# Mutating a minibinder against a hydrolase, step by step

Target (a hydrolase, or possibly one domain of it): MLFSGSYMSEQTFIQGPVGKIELFVDRPEGEIKGFAVVCHPHPLQGGTPQHKVPALLTQIFNEYGCIVYRPSFRGLGGSEGIHDEGHGETEDILAVIEHVRKLHEGLPFYAGGFSFGSHVLAKCFAQLAPELRPVQLILCGLPTATVVGLRHYKTPEIQGDILLIHGEQDDITLLSDAIEWAKPQKHPITILPGANHFFTGYLKQLRQIITRFIIMK

Starting binder (90 residues): LLEEKHYLNPYMTEEEREETAKNIRKINEAVENGEDEKAGEIIIKMLKKTGTITPVYMFYELVDKMDPEVFEKGEKKLSKVVREIRKKQQ

Computed backbone of the complex, before any changes:
Amino acid sequence: MLFSGSYMSEQTFIQGPVGKIELFVDRPEGEIKGFAVVCHPHPLQGGTPQHKVPALLTQIFNEYGCIVYRPSFRGLGGSEGIHDEGHGETEDILAVIEHVRKLHEGLPFYAGGFSFGSHVLAKCFAQLAPELRPVQLILCGLPTATVVGLRHYKTPEIQGDILLIHGEQDDITLLSDAIEWAKPQKHPITILPGANHFFTGYLKQLRQIITRFIIMK
Amino acid sequence: LLEEKHYLNPYMTEEEREETAKNIRKINEAVENGEDEKAGEIIIKMLKKTGTITPVYMFYELVDKMDPEVFEKGEKKLSKVVREIRKKQQ
Repeated sequence: MLFSGSYMSEQTFIQGPVGKIELFVDRPEGEIKGFAVVCHPHPLQGGTPQHKVPALLTQIFNEYGCIVYRPSFRGLGGSEGIHDEGHGETEDILAVIEHVRKLHEGLPFYAGGFSFGSHVLAKCFAQLAPELRPVQLILCGLPTATVVGLRHYKTPEIQGDILLIHGEQDDITLLSDAIEWAKPQKHPITILPGANHFFTGYLKQLRQIITRFIIMK
Repeated sequence: LLEEKHYLNPYMTEEEREETAKNIRKINEAVENGEDEKAGEIIIKMLKKTGTITPVYMFYELVDKMDPEVFEKGEKKLSKVVREIRKKQQ
């Protein structure tokens, strides 16, 4: 009965800068060894916390002993406010990070996101003091420039233990733009040959790459 | 299937919201009726008209709901239109 693809994600709410922020919480089995924030793709383009890539990140972090928090971006589901093109969303996610860190003092912090969500996390990372940053950050399909539909991404330069994963055939956020963003920072990029923006048919490979990257501190 | 609330942004005019909602209902109806090629054609038309990536997200949300051969054929058409739009936006 509880197997209809719905598992035990708890729902809770916190107060954010413009109203409530909906959080989906996934507990690991056994001892909590860390905590993670996972950010979903664009909320006005079908993105939700339950999208395949956030779900995969959540499963992996849970397997490593992290409790995982997936906020809904403002205006989606139970989260209040109106979409703000990454500006207000960054403020919301910073509030989430501050809140959940207090619940898990002393534990390592991890973060991961897909597309728009990865952009927001990069912005959060840049604004956080170094000691408050995630110890590892996973960015899947990171937009860094103008994408189809004239959305402009100004993704800040960041330094840290960062995994950049990109589909070679990504025709939404071009690999060449990701390379230009990464080059001055000397970030490696893990490229999935043949993969599109959504990693269709490559989720197994995506899991393998992420699993090899995570180191529980 | 596609949930309308996930594709109606606050910056749309009322006319744009109504047209988007109507198209989503037609797409869902086509998929429910096994008319997968029709669903893909509606999405491609939306992409051409709007020039935004929202219809691309709609298309890929249906990957597990469509006949794989129809999906693959539609994907090739979709990718061609995306490349054409990008060229115009340069």

The site was made almost entirely of target loops. A binder loop lay against target L44 to T48 and H83. Binder helix 3 rested on target P41, Q45, I172 and F198, while helix 4 ran past V148 to L150, D171 and N196.

All structures and binding outcomes here are in silico predictions, not measurements. A script chose the mutations, and each step was made on the running best and compared with it.

## 1. R86->A

With R86->A, the binder was predicted to bind less avidly than the running best. In helix 4, R86 had packed against target V148, D171 and L174 and hydrogen-bonded to the D171 backbone. The alanine variant could not be placed reliably on the target, so its contacts are unknown. A methyl group presumably lacked the reach for either job. The starting design was kept.

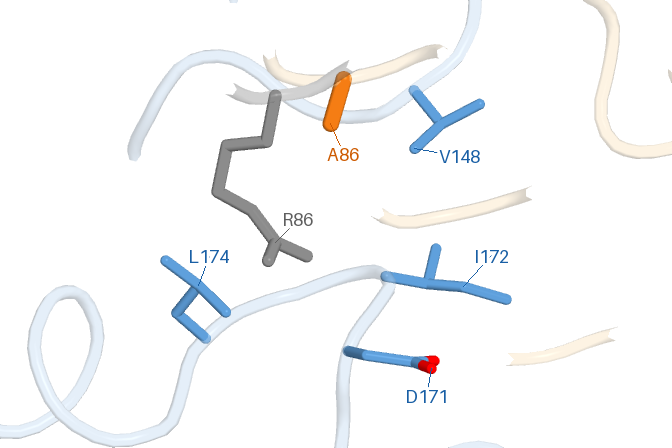
Binder R86->A near target V148, D171, I172 and L174, with the old side chain gray, the new one orange and target residues blue. Each close-up shows one of several predicted models, with close polar atoms joined by dashes; the text follows the consensus of the predictions, so the two can differ.

## 2. R86->M

Following R86->M, the modelled complex was much less stable, and again no trustworthy binding geometry emerged. Methionine is long and flexible enough to imitate arginine's aliphatic stem, but it has no charge and cannot donate a side-chain hydrogen bond. Taken with alanine, this suggested that the polar tip mattered and that greasy length was no substitute. R86 stayed.

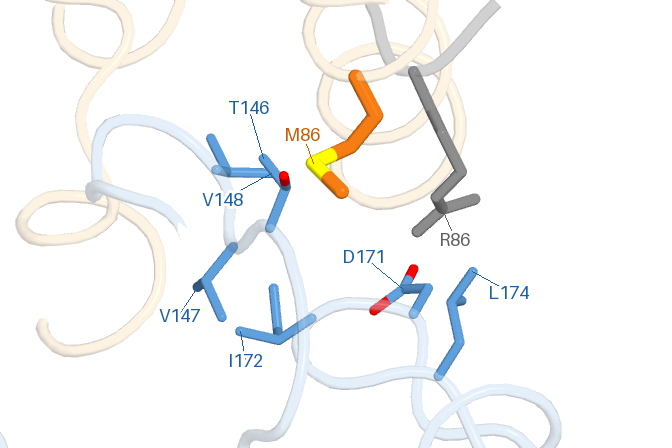
Binder R86->M with target T146 to V148, D171, I172 and L174.

## 3. E75->L

E75->L rendered the binder far less potent in the prediction. E75, also in helix 4, had hydrogen-bonded to target N196. Leucine cannot accept that bond, and it would put a nonpolar group beside an amide. That is a plausible cause, although the variant's placement was too uncertain to check it. E75 was retained.

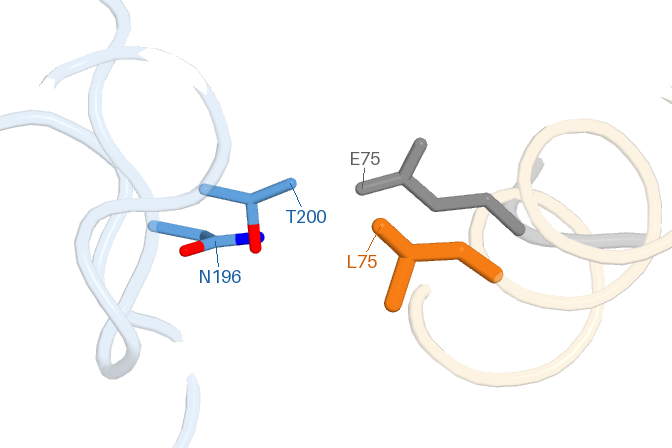
Binder E75->L beside target N196 and T200.

## 4. Y11->E and I85->V

The computed outcome of Y11->E with I85->V was a stabilized complex. In the binder loop, Y11 had leaned on target H83 and hydrogen-bonded to its backbone. E11 instead packed on target L44 and formed a salt bridge with R151. Binder Y57 also picked up a contact with target G46.

Position 85, in helix 4, only grazed target V148 as either isoleucine or valine. The new charge pair is the more obvious explanation, but the mutations were not tested apart. Both went into the running best.

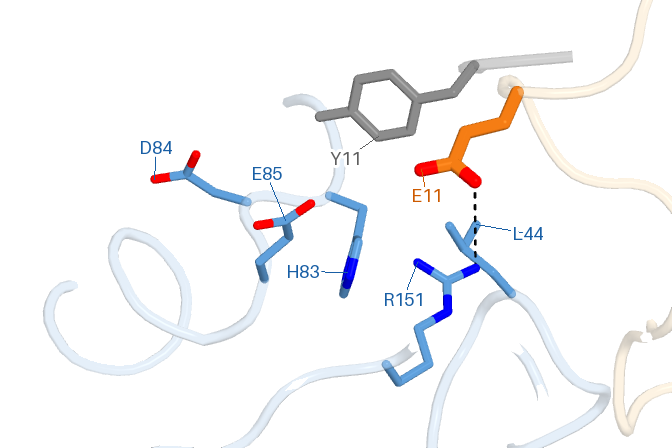
Binder Y11->E among target L44, H83, D84, E85 and R151.

## 5. R17->Q and S79->R

The R17->Q, S79->R variant gained predicted affinity. Position 17, in helix 1, had no lasting contact with the target before or after. In helix 4, S79 had only brushed target D171 in the running best. R79 formed a salt bridge with D171, packed along target Q169, and hydrogen-bonded to both its side chain and its backbone.

Arginine suits such a patch because its long stem delivers a charged group with several donors to scattered oxygen atoms. The contacts point to R79, though a contribution from Q17 cannot be excluded. Both were carried forward.

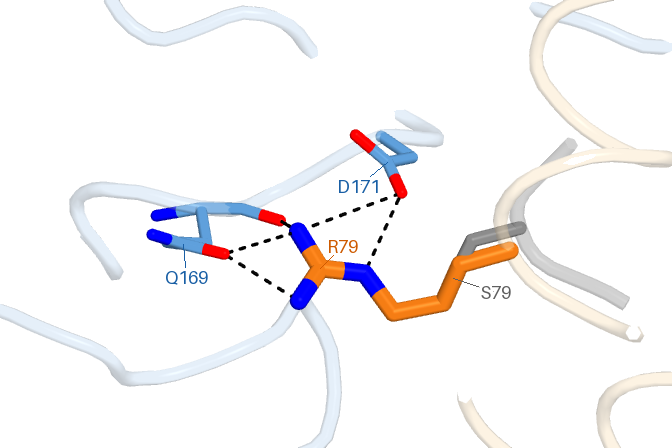
Binder S79->R next to target Q169 and D171.

## 6. H6->Q

As a result of H6->Q, predicted affinity increased. In the running best, this loop histidine had rested only on target T48. Q6 kept that contact, added packing on target G46 and hydrogen-bonded to the G46 backbone. Glycine leaves the main chain accessible, and a flexible amide probably reached it more easily than a rigid ring could. Q6 joined the running best.

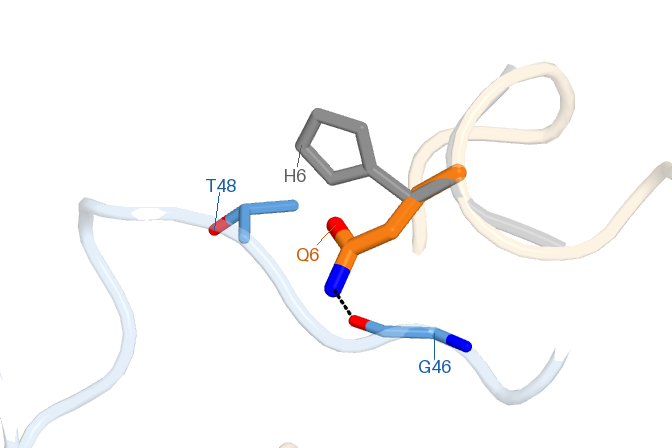
Binder H6->Q against target G46 and T48.

## 7. Q89->R

The binder with Q89->R was expected to bind far less avidly than the running best. Q89, at the end of helix 4, had packed on target L150 and hydrogen-bonded to the backbone of G149. Arginine preserved the packing but lost the bond. It has donors to spare, so its length, shape or charge seems to have been the problem. The mutation was dropped.

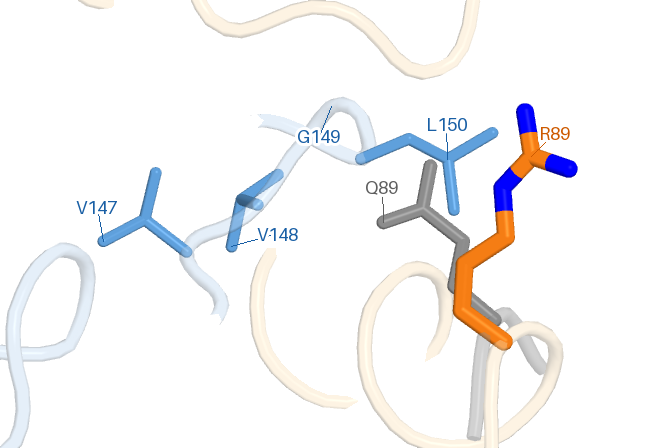
Binder Q89->R along the target stretch from V147 to L150.

## 8. Q89->I

Following Q89->I, the complex was predicted to be much less stable. Isoleucine also packed on target L150, but its side chain could not hydrogen-bond to G149. A new backbone-to-backbone bond between binder G51 and target G149 apparently did not compensate. A leucine neighbor can make a hydrophobic residue look attractive, yet the polar contact seemed to count for more here. Q89 stayed.

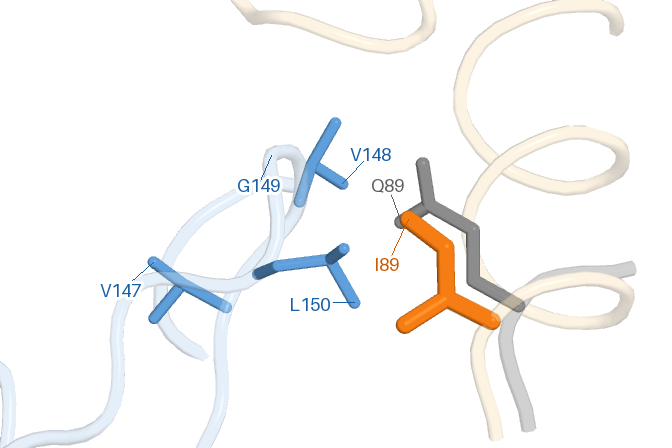
Binder Q89->I with target V147, V148, G149 and L150.

## 9. V85->L and Q89->K

Together, V85->L and Q89->K rendered the modelled binder less potent. L85 remained on the fringe of target V148, just as valine had. K89 packed on target L150 without bonding to G149. The leucine's share is unknown, but every replacement for Q89 had now kept the packing, lost the hydrogen bond and come with weaker predicted binding. Neither mutation was kept.

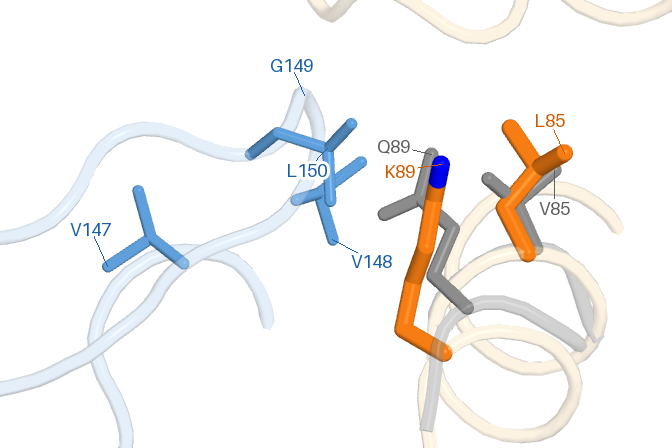
Binder V85->L and Q89->K near target V147 to L150.

## 10. R79->N and R83->Y

The predicted outcome of R79->N with R83->Y was a strongly destabilized complex. These arginines, a turn apart on helix 4, had each formed a salt bridge with target D171, and R79 had also held Q169. The variant had no dependable docked position to inspect. Removing both positive charges facing the aspartate probably hurt, though the cost cannot be divided between them. Both arginines remained.

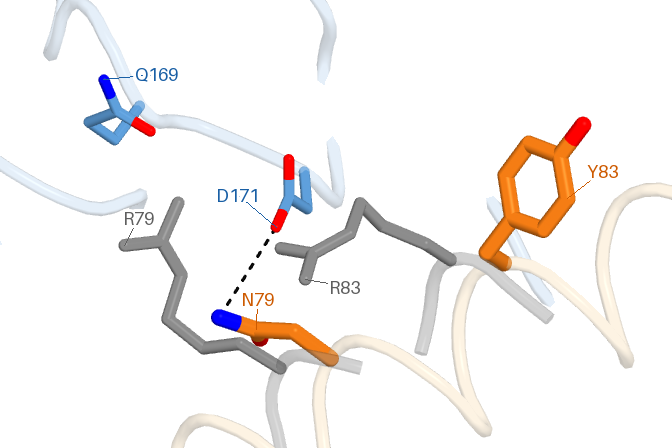
Binder R79->N and R83->Y with target Q169 and D171.

## 11. Q6->T and E11->Q

The Q6->T, E11->Q variant lost affinity in the model. The shorter T6 still touched target G46 but gave up the backbone hydrogen bond and the T48 contact. Q11 lost the salt bridge to target R151 and merely skimmed L44, I82 and H83. Binder Y57 gained packing on target H51.

Glutamine is nearly the same shape as glutamate, so the missing bridge hinted that charge positioned residue 11. Either loop mutation could explain the decline, and both were discarded.

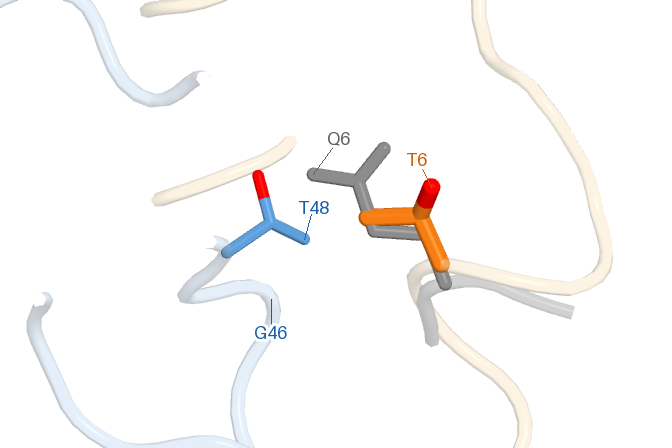
Binder Q6->T by target G46 and T48.

## 12. E11->Y and R83->K

As a result of E11->Y and R83->K, computed affinity decreased. The restored tyrosine packed on target L44, I82 and H83 and regained its bond to the H83 backbone, at the expense of the R151 salt bridge. Binder K83 made no persistent target contact, whereas R83 had paired with D171. Binder Y57 again reached target H51.

Lysine kept the charge but perhaps lacked the reach of arginine's broad tip. With a salt bridge gone at each position, neither mutation can be singled out. The running best stood.

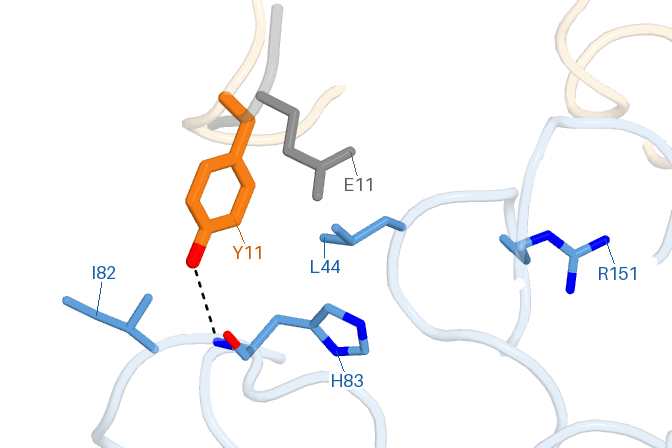
Binder E11->Y amid target L44, I82, H83 and R151.

## 13. V63->W and R79->H

With V63->W and R79->H, the binder was predicted to bind less avidly. V63 in helix 3 had packed on target T200, but the much larger tryptophan found no stable partner. H79 packed on target D171 and hydrogen-bonded to it, while losing the salt bridge and all contact with Q169. Being shorter and mostly neutral, histidine seemed only a partial stand-in for arginine. Binder Y57 gained the target H51 contact here too, but the pair was not adopted.

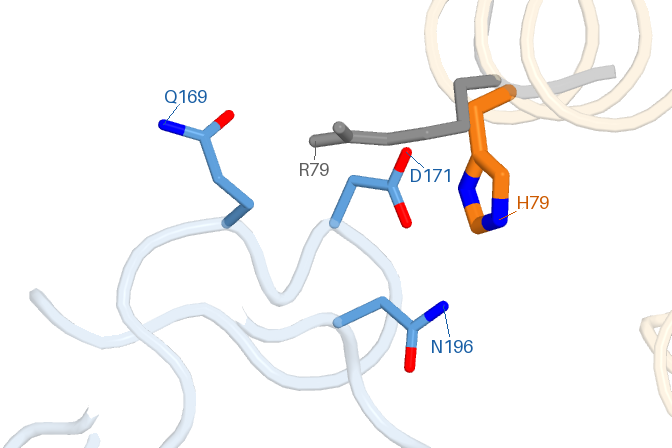
Binder R79->H near target Q169, D171 and N196.

## 14. Y7->Q and E11->R

Following Y7->Q and E11->R, the computed complex was far less stable. Y7 had packed on target G46, and Q7 no longer engaged the target. R11 found a salt bridge with target E85 but sat close to the like charge of R151.

The rest of the binder loop changed too. P10 gained contact with target L44, but Q6 lost its packing on G46 and T48, and N9 lost its hydrogen bond to the L44 backbone. Charge repulsion, the missing ring or both may have unseated the loop. Neither mutation was retained.

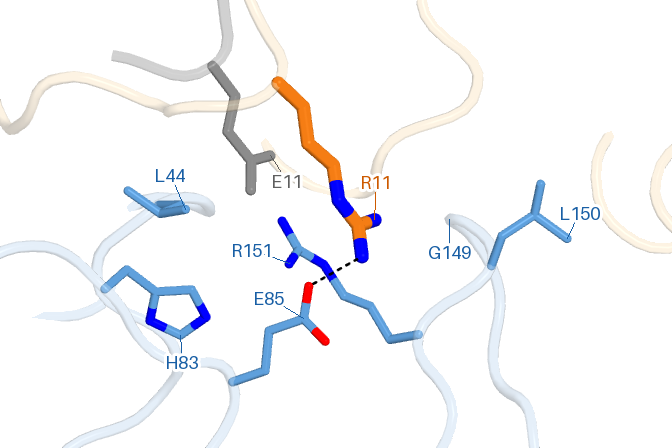
Binder E11->R with target L44, H83, E85 and R151.

## 15. Y7->S and G51->H

Y7->S with G51->H rendered the binder much less potent in the model. Like glutamine, S7 lost contact with target G46. Binder loop position 51 stayed at the edge of target G149 as either residue. Q6 came off target T48 and the bridge from E11 to target R151 broke, although binder R86 gained a bond to the T146 backbone and Q89 gained packing on V148.

Both Y7 replacements coincided with losses elsewhere in the loop, suggesting that the ring braced it. Neither was tested alone, however, and replacing a loop glycine can itself strain the backbone. This pair was dropped.

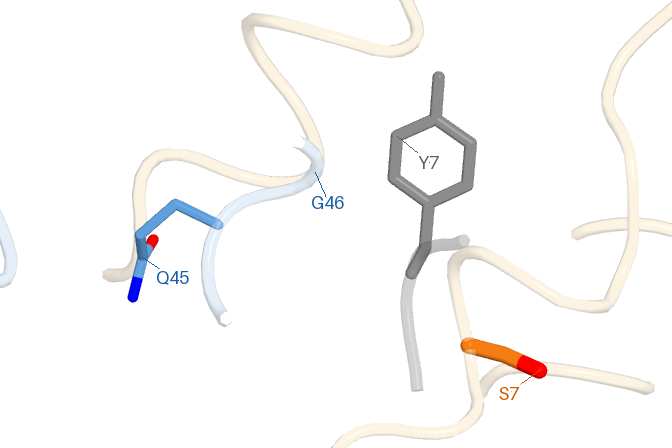
Binder Y7->S beside target Q45 and G46.

## 16. I53->Q and Y60->H

I53->Q with Y60->H left the complex's predicted stability about unchanged. Both sit in helix 3. Q53 kept isoleucine's packing on target Q45, V148 and I172 and added hydrogen bonds to Q45 and the V148 backbone. Y60 had packed on target N196, F198 and T200 and bonded to N196. H60 retained F198 and bonded to T200 instead.

Elsewhere, binder F71 reached target T200 and R86 formed a salt bridge with D171, while R79 lost its own D171 bridge and its bond to the Q169 backbone. Gains and losses may have cancelled, and the running best was unchanged.

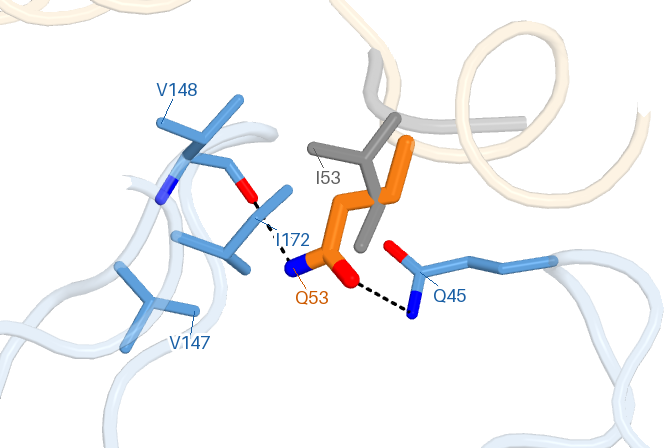
Binder I53->Q among target Q45, V147, V148 and I172.

## The best design and what this target favors

The best design came from step 6 and carried H6->Q, Y11->E, R17->Q, I85->V and S79->R. Its interface was modelled with confidence, and it was predicted to bind far better than the start.

Final binder: LLEEKQYLNPEMTEEEQEETAKNIRKINEAVENGEDEKAGEIIIKMLKKTGTITPVYMFYELVDKMDPEVFEKGEKKLRKVVREVRKKQQ

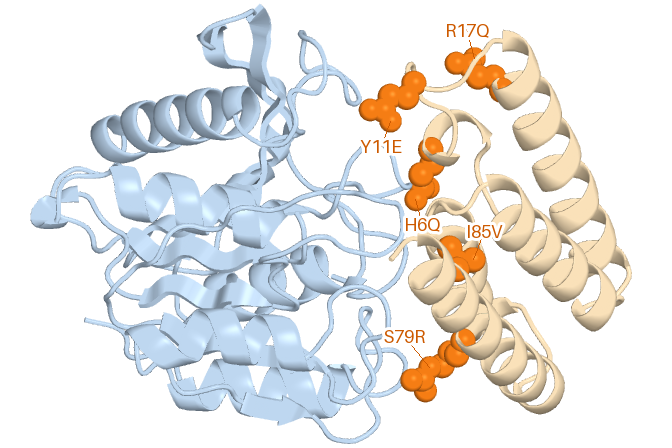
The whole final complex, with the target pale blue, the binder pale orange and side chains that differ from the start as orange spheres.

In the binder loop, the predictions favor glutamine at 6 to reach the target G46 backbone, an aromatic ring at 7, and an acid at 11 facing target R151. Only Q6 was tested in isolation.

Helix 3 supplied the central packing, with I53 and T54 on target Q45, and V56, Y57 and Y60 on F198. V63 touched target T200, and D64 paired with target K52. Polar replacements at 53 and 60 were tolerated together without a predicted gain, while most of this helix went untested.

On helix 4, the predictions favor glutamate at 75 for target N196, arginines at 79 and 83 around D171, arginine at 86 over V148 and L174, and glutamine at 89 for the G149 backbone. They argue against nonpolar swaps at 75, 86 and 89, and against a positive charge at 89. More tentatively, they also disfavor a positive charge at 11, shorter side chains at 79 and 83, and extra bulk at 63.